Side chains at a minibinder's interface with TolA

How does a helical binder hold a surface where charged side chains crowd among nonpolar ones? Every polar group it covers gives up water, and the new contacts must repay that cost. The surface here belongs to TolA, a bacterial cell envelope biogenesis protein.

Target sequence: MNFIKPTLATALLGLSALTFGAHAQSIMTPKEIDAQYNSDQKRCDALKGNDKDVCQTQAKATRDNAKADAKQAKEQAESRHDATKEKRDNDYKVAKEKCDVMSGNAKDACMADAKTRYGK

Starting binder, 86 residues: NSEDDAEELSQAMAEAADYASRAEEEAENAGPKSVTATKLLGRISSLRGVIARAKAHPEDFEQNDDEFDDAIVKFLHAVEDFADDQ

Here is the predicted structure of the unmutated complex.
Amino acid sequence: MNFIKPTLATALLGLSALTFGAHAQSIMTPKEIDAQYNSDQKRCDALKGNDKDVCQTQAKATRDNAKADAKQAKEQAESRHDATKEKRDNDYKVAKEKCDVMSGNAKDACMADAKTRYGK
Amino acid sequence: NSEDDAEELSQAMAEAADYASRAEEEAENAGPKSVTATKLLGRISSLRGVIARAKAHPEDFEQNDDEFDDAIVKFLHAVEDFADDQ
């Protein structure tokens, strides 16, 4: 899967997982977003007429876009977590089934190892 | 491959630690009576613990990756809850 940034370079999903999404940019905290918005709006106060209106609209767009980027990063982290957990659950089921050919202490040890390996 | 996966996890942990440090300052400024700030600080502590264990035991990639995925999701939920409270 390819995401377009400043270039057409292919990015691995794992590389972008902790830029909190498909982008290679840092995600802003909620207070950083609010601080930038307040700063932008204060700069708009020096303008008049349509120039002020455009400035204020851009400030709102910048804030809302930053919030959308943070939301996307959170949702992508949740999706990756859910997929990783499902894969580990499935792999654990296979590991448990392999233990079924054993009995007694050997089976118990096999089961304990499987639980440790897959975080159960 | 496994070396690329380990490097990706390490870079991800570094980025998460940086974001957590910035969020920690915000939570500390909210004060000890903020329930959401207190929860966020707890999630940051847990996330840092997972990162420290991953650095001490890099051979346990799958466990480190799973623990980090869980910690980062819980941390991001706590950031959202804190922001909604402010």

All structures and binding outcomes here come from evaluating computer-built complexes, and none is measured. Each variant is made from, and compared with, the best design so far, called the template.

After E26Y, in helix 1, how well does this binder bind? Probably less well, by the prediction. Glu26 hydrogen-bonds to the target's Thr29 and rests against Thr29 and Lys31, though near the like charge of Glu32. With tyrosine there is no reliable pose, so we can only infer that the ring fits this polar spot poorly. Glu26 stays.

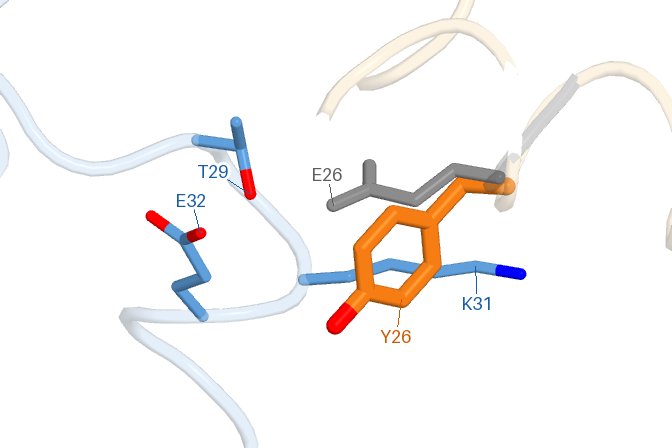
E26Y laid onto the template's pose, with the old side chain gray, the new one orange and target Thr29, Lys31 and Glu32 blue. These views use one predicted model apiece and draw its polar contacts as dashes; only those that persist from model to model count as bonds in the text.

How should we rate D69L, in helix 3? Beneficial, according to the prediction. Asp69 forms a salt bridge with the target's Arg80 and leans on His81. Leucine instead packs against Arg80, while binder Glu8 gains contact with target Leu12. Arginine's hydrocarbon stem may make a nonpolar neighbor worth more here than a charged one. This variant becomes the template.

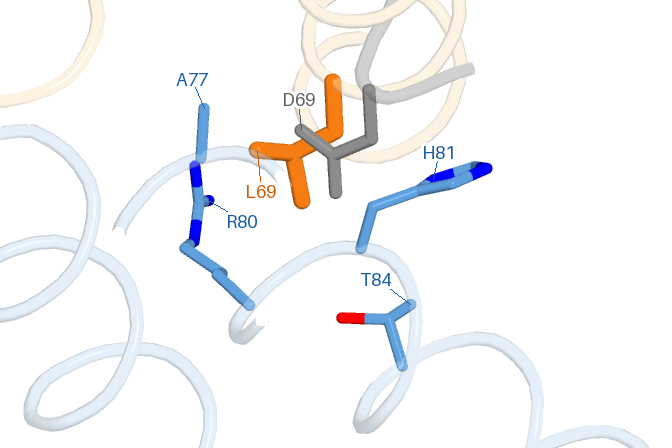
D69L with target Ala77, Arg80, His81 and Thr84.

Can I72V be regarded as helpful? No, it is predicted to be inconsequential. Both side chains merely graze the target's Ala77 from helix 3, so shortening presumably loses little. The pose shifts and binder Glu8 leaves target Leu12. The template is unchanged.

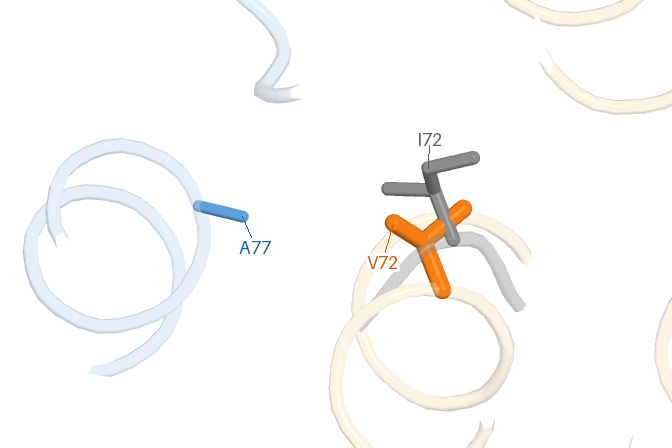
I72V beside target Ala77.

Would D5L make the binder hold its target any differently? Essentially no differently, as modelled. Near the start of helix 1, aspartate and leucine both lie against the target's Leu8. The more hydrophobic residue finds no new partner and is not kept.

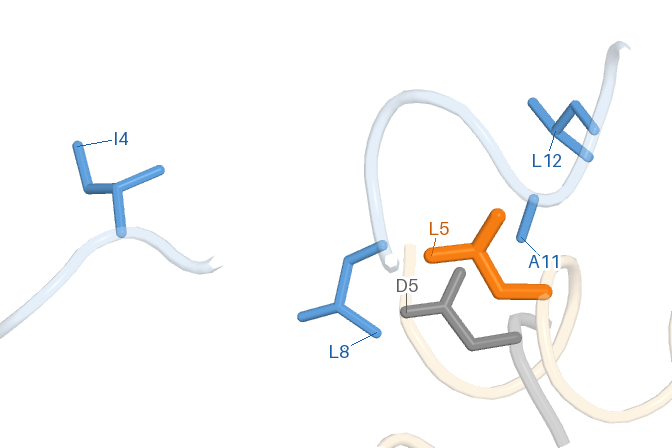
D5L with target Ile4, Leu8, Ala11 and Leu12.

Is binding up, down or flat after D66V+D70E? Far down, in the prediction. In helix 3, Asp66 forms a salt bridge with the target's Arg88, while Asp70 only brushes His81. The variant cannot be placed with confidence. Losing the bridge is a plausible cause, but neither mutation is tested alone. Both aspartates remain.

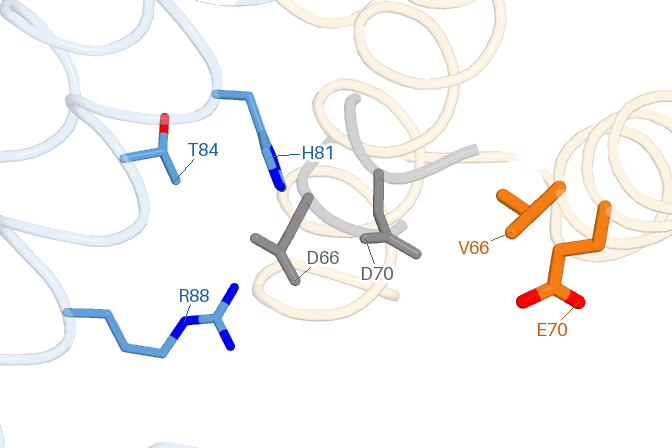
D66V+D70E laid onto the template's pose, with target His81, Thr84 and Arg88.

Is Q11V+E26D a stronger binder? No, it is expected to bind about as well. Position 11 in helix 1 has no lasting target contact with either residue. Asp26 keeps the hydrogen bond to target Thr29 and the contact with Lys31, losing both the packing on Thr29 and the closeness to Glu32. Those changes may cancel, and neither mutation is adopted.

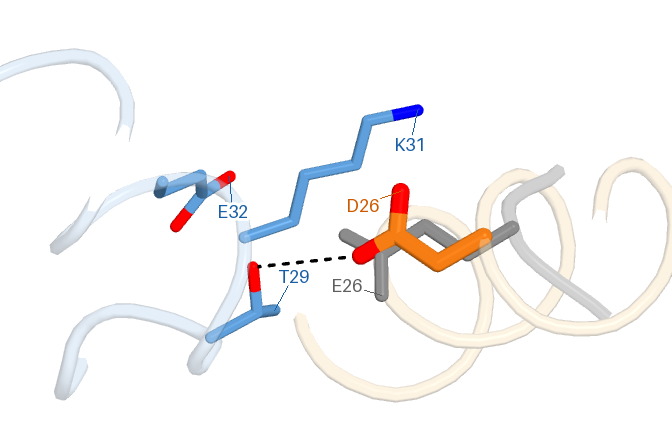
E26D with target Thr29, Lys31 and Glu32.

How well does the binder do after F68M? Its predicted binding is weaker. Phe68 in helix 3 sits against the target's Leu15, whereas methionine holds no steady contact. The broad, rigid ring seems to offer a surface that a flexible chain cannot, and it stays.

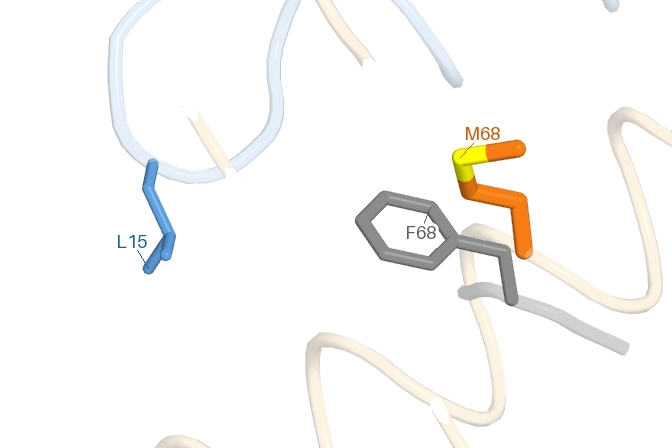
F68M beside target Leu15.

What rating does R22A deserve? Very harmful to predicted binding. From helix 1, Arg22 hydrogen-bonds to the backbone of the target's Ile27 and meets Glu32 through packing and a salt bridge. Alanine lacks the reach and charge for this, which may be why no dependable pose emerges. The template keeps arginine.

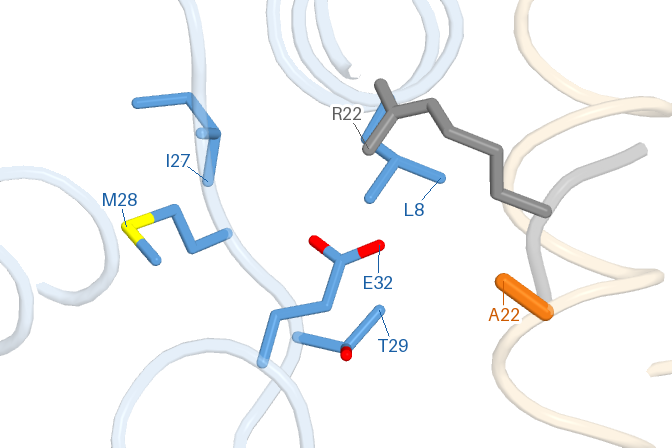
R22A with target Ile27, Met28, Thr29 and Glu32.

Does D65E count as beneficial for engaging the target? Yes, computed binding improves. Asp65 in helix 3 pairs with the target's Arg80; glutamate, one methylene longer, lies against Thr84 in a shifted pose. Binder Glu8 and Val73 lose their respective contacts with target Leu12 and His81. The extra reach may outweigh those losses, and D65E joins D69L in the template.

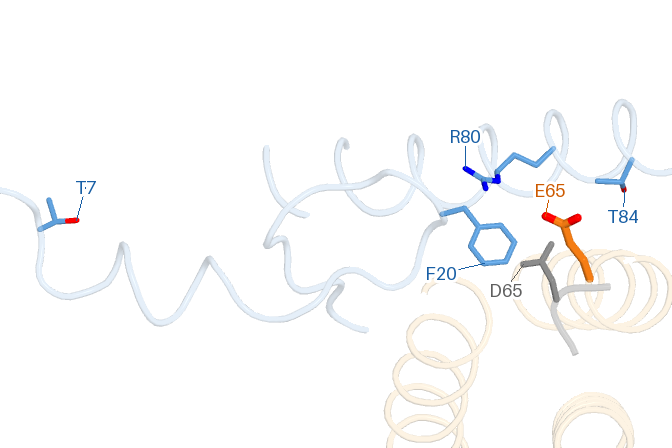
D65E with target Phe20, Arg80 and Thr84.

Would L69N change how the binder binds? Yes, it is predicted to bind more weakly. Leu69 now touches the target's Phe20, Arg80, His81 and Thr84. Asparagine retains only His81 as the pose moves, although binder Val73 also returns to that histidine. A polar amide appears a poor substitute for this packing, so leucine stays.

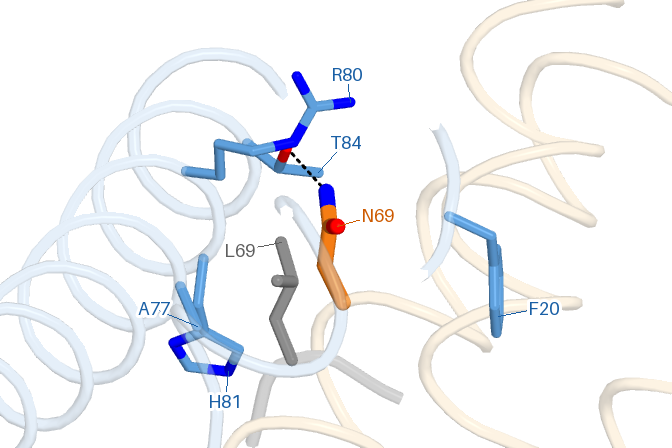
L69N with target Phe20, Arg80, His81 and Thr84.

Up, down or flat: binding after N29E+I72L? Up, as computed. Asn29 in helix 1 has no steady partner, but Glu29 forms a salt bridge with the target's Lys31. Leu72 settles against target Ala77, which isoleucine only skims. The pose shifts, binder Glu15 meets target Thr19, and binder Glu26 and Asp66 hydrogen-bond to the target backbone at Lys31 and Lys85, respectively. Charge pairing, closer fit or both could be responsible. Both mutations enter the template.

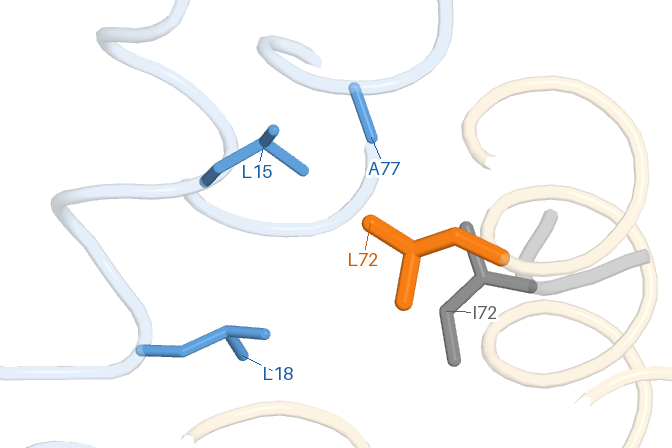
I72L with target Leu15, Leu18 and Ala77.

Does E15V give a stronger binder? No, predicted binding is about the same. Glu15 in helix 1 touches and hydrogen-bonds to the target's Thr19; valine nestles against Leu18, Thr19 and Phe20. Binder Tyr19 and Glu26 lose hydrogen bonds to the target backbone at Met28 and Lys31. Added packing may just offset the lost bonds, and Glu15 stays.

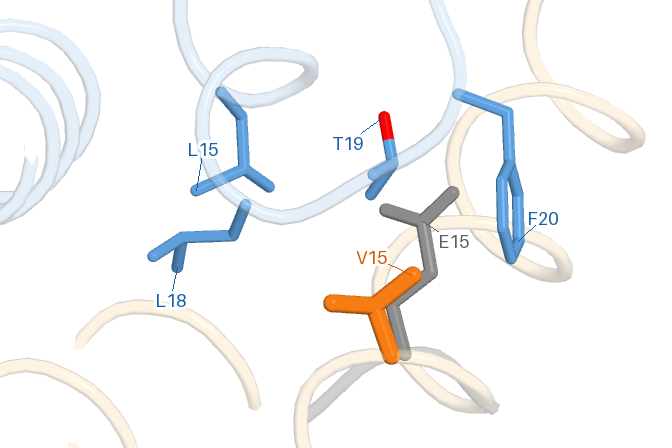
E15V with target Leu18, Thr19 and Phe20.

After R22K+L69M, how well does the binder hold on? Less well, the prediction says. Lys22 keeps the salt bridge to the target's Glu32 and touches Thr29, but lacks the bond to the Ile27 backbone. Met69 contacts target Ala77 and His81, giving up Arg80 and Thr84. Binder Glu65 also leaves Thr84, while binder Glu62 gains a salt bridge to target Arg88. Either mutation could cause the decline, and neither is kept.

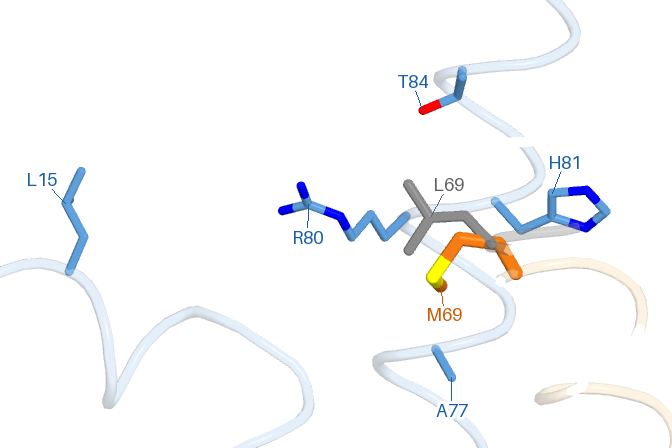
L69M with target Ala77, Arg80, His81 and Thr84.

How would you rate E15S? Most likely neutral, as modelled. Serine scarcely reaches the target's Thr19 and loses the hydrogen bond. Binder Tyr19 and Glu26 again lose their bonds to the target backbone, and binder Glu80 stops packing against target Lys74. The contacts do not explain why this costs so little. The template stands.

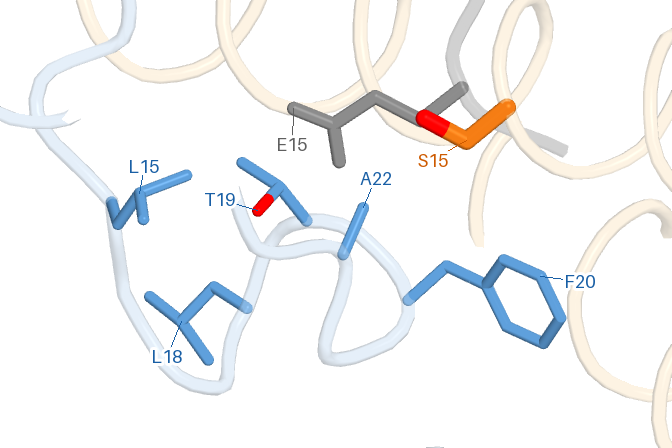
E15S with target Leu18, Thr19 and Phe20.

Can we call E65W beneficial? No, it is predicted to be detrimental. In this template, Glu65 both pairs with the target's Arg80 and touches Thr84. Tryptophan just lies against Arg80, which gains a salt bridge from binder Glu8, while binder Asp66 loses hydrogen bonds to target Thr84 and the Lys85 backbone. The bulky ring may disturb this polar network, so Glu65 remains.

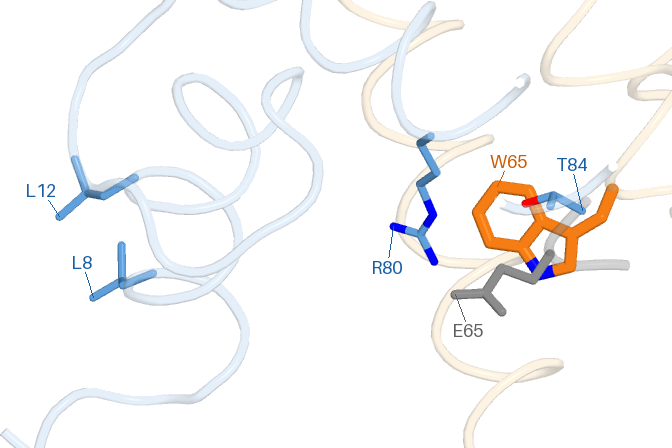
E65W with target Arg80 and Thr84.

Would E15Q make any difference? Essentially none to computed binding. Glutamine gives up the target's Thr19 and only brushes Ser16 and Leu18, suggesting that neither the charge nor the hydrogen bond is essential here. The mutation is not carried forward.

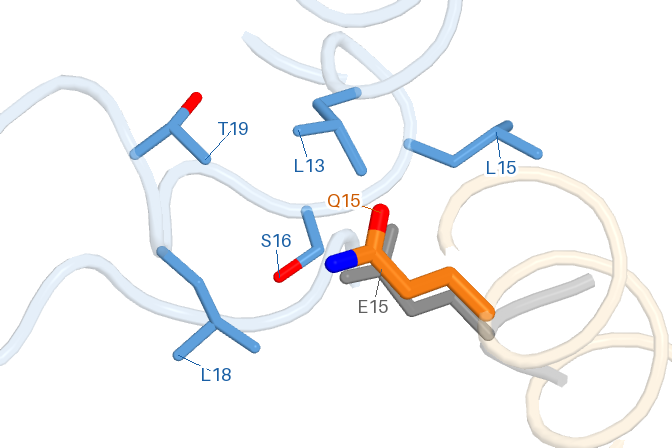
E15Q with target Ser16, Leu18 and Thr19.

With L69N in the present template, does binding rise, fall or hold? It falls sharply in the prediction. Asparagine still touches the target's Arg80 and His81 but loses Thr84. The pose shifts, and despite some new contacts, binder Tyr19 and Glu26 lose their bonds to the target backbone. Leucine may help seat both helices, and it stays.

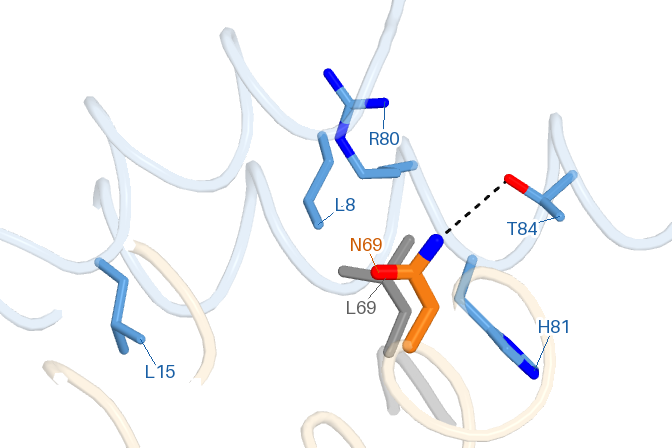
L69N with target Arg80, His81 and Thr84.

Is the R22M variant a stronger binder? No, it is predicted to be far weaker, and no trustworthy pose is found. Methionine has length, but cannot replace arginine's salt bridge to the target's Glu32 or its bond to the Ile27 backbone. The charged tip therefore seems to matter, and Arg22 is retained.

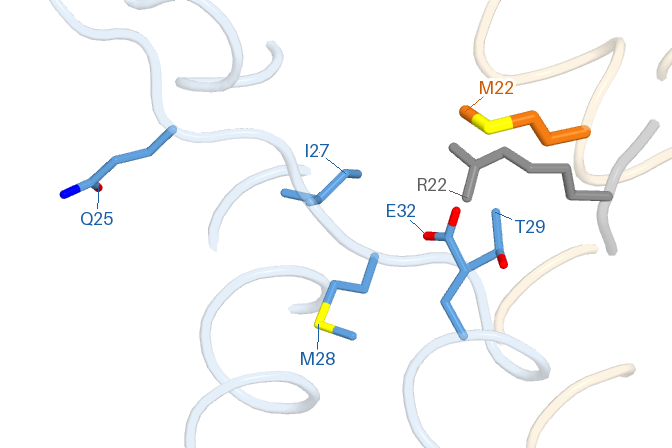
R22M with target Ile27, Met28, Thr29 and Glu32.

The best design overall is N29E+D65E+D69L+I72L, with a confidently modelled interface and predicted binding far better than the start.

Its sequence: NSEDDAEELSQAMAEAADYASRAEEEAEEAGPKSVTATKLLGRISSLRGVIARAKAHPEDFEQNEDEFLDALVKFLHAVEDFADDQ

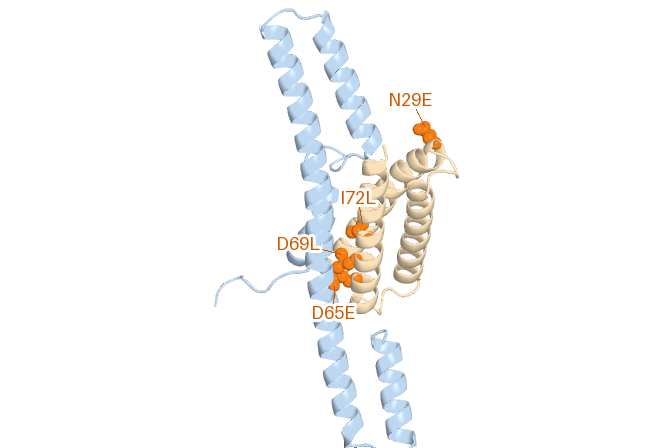
The final complex, with the target pale blue, the binder pale orange and side chains that differ from the start as orange spheres.

So what does this target want? On binder helix 1, the predictions favor arginine at 22, facing the target's Glu32 and Ile27 backbone, and an acidic hydrogen-bond acceptor at 26, facing Thr29. On helix 3, they favor leucine at 69 against the target's Arg80, His81 and Thr84, glutamate at 65 reaching Thr84, and phenylalanine over methionine at 68. Binder Glu29 and Leu72, opposite target Lys31 and Ala77, are supported only as a pair, as are binder Asp66 and Asp70, opposite target Arg88 and His81.

Binder positions 5 and 15 tolerate the replacements tried, without benefit. The predictions argue against an uncharged residue at 22, a small polar one at 69, and a bulky aromatic ring at 26 or 65.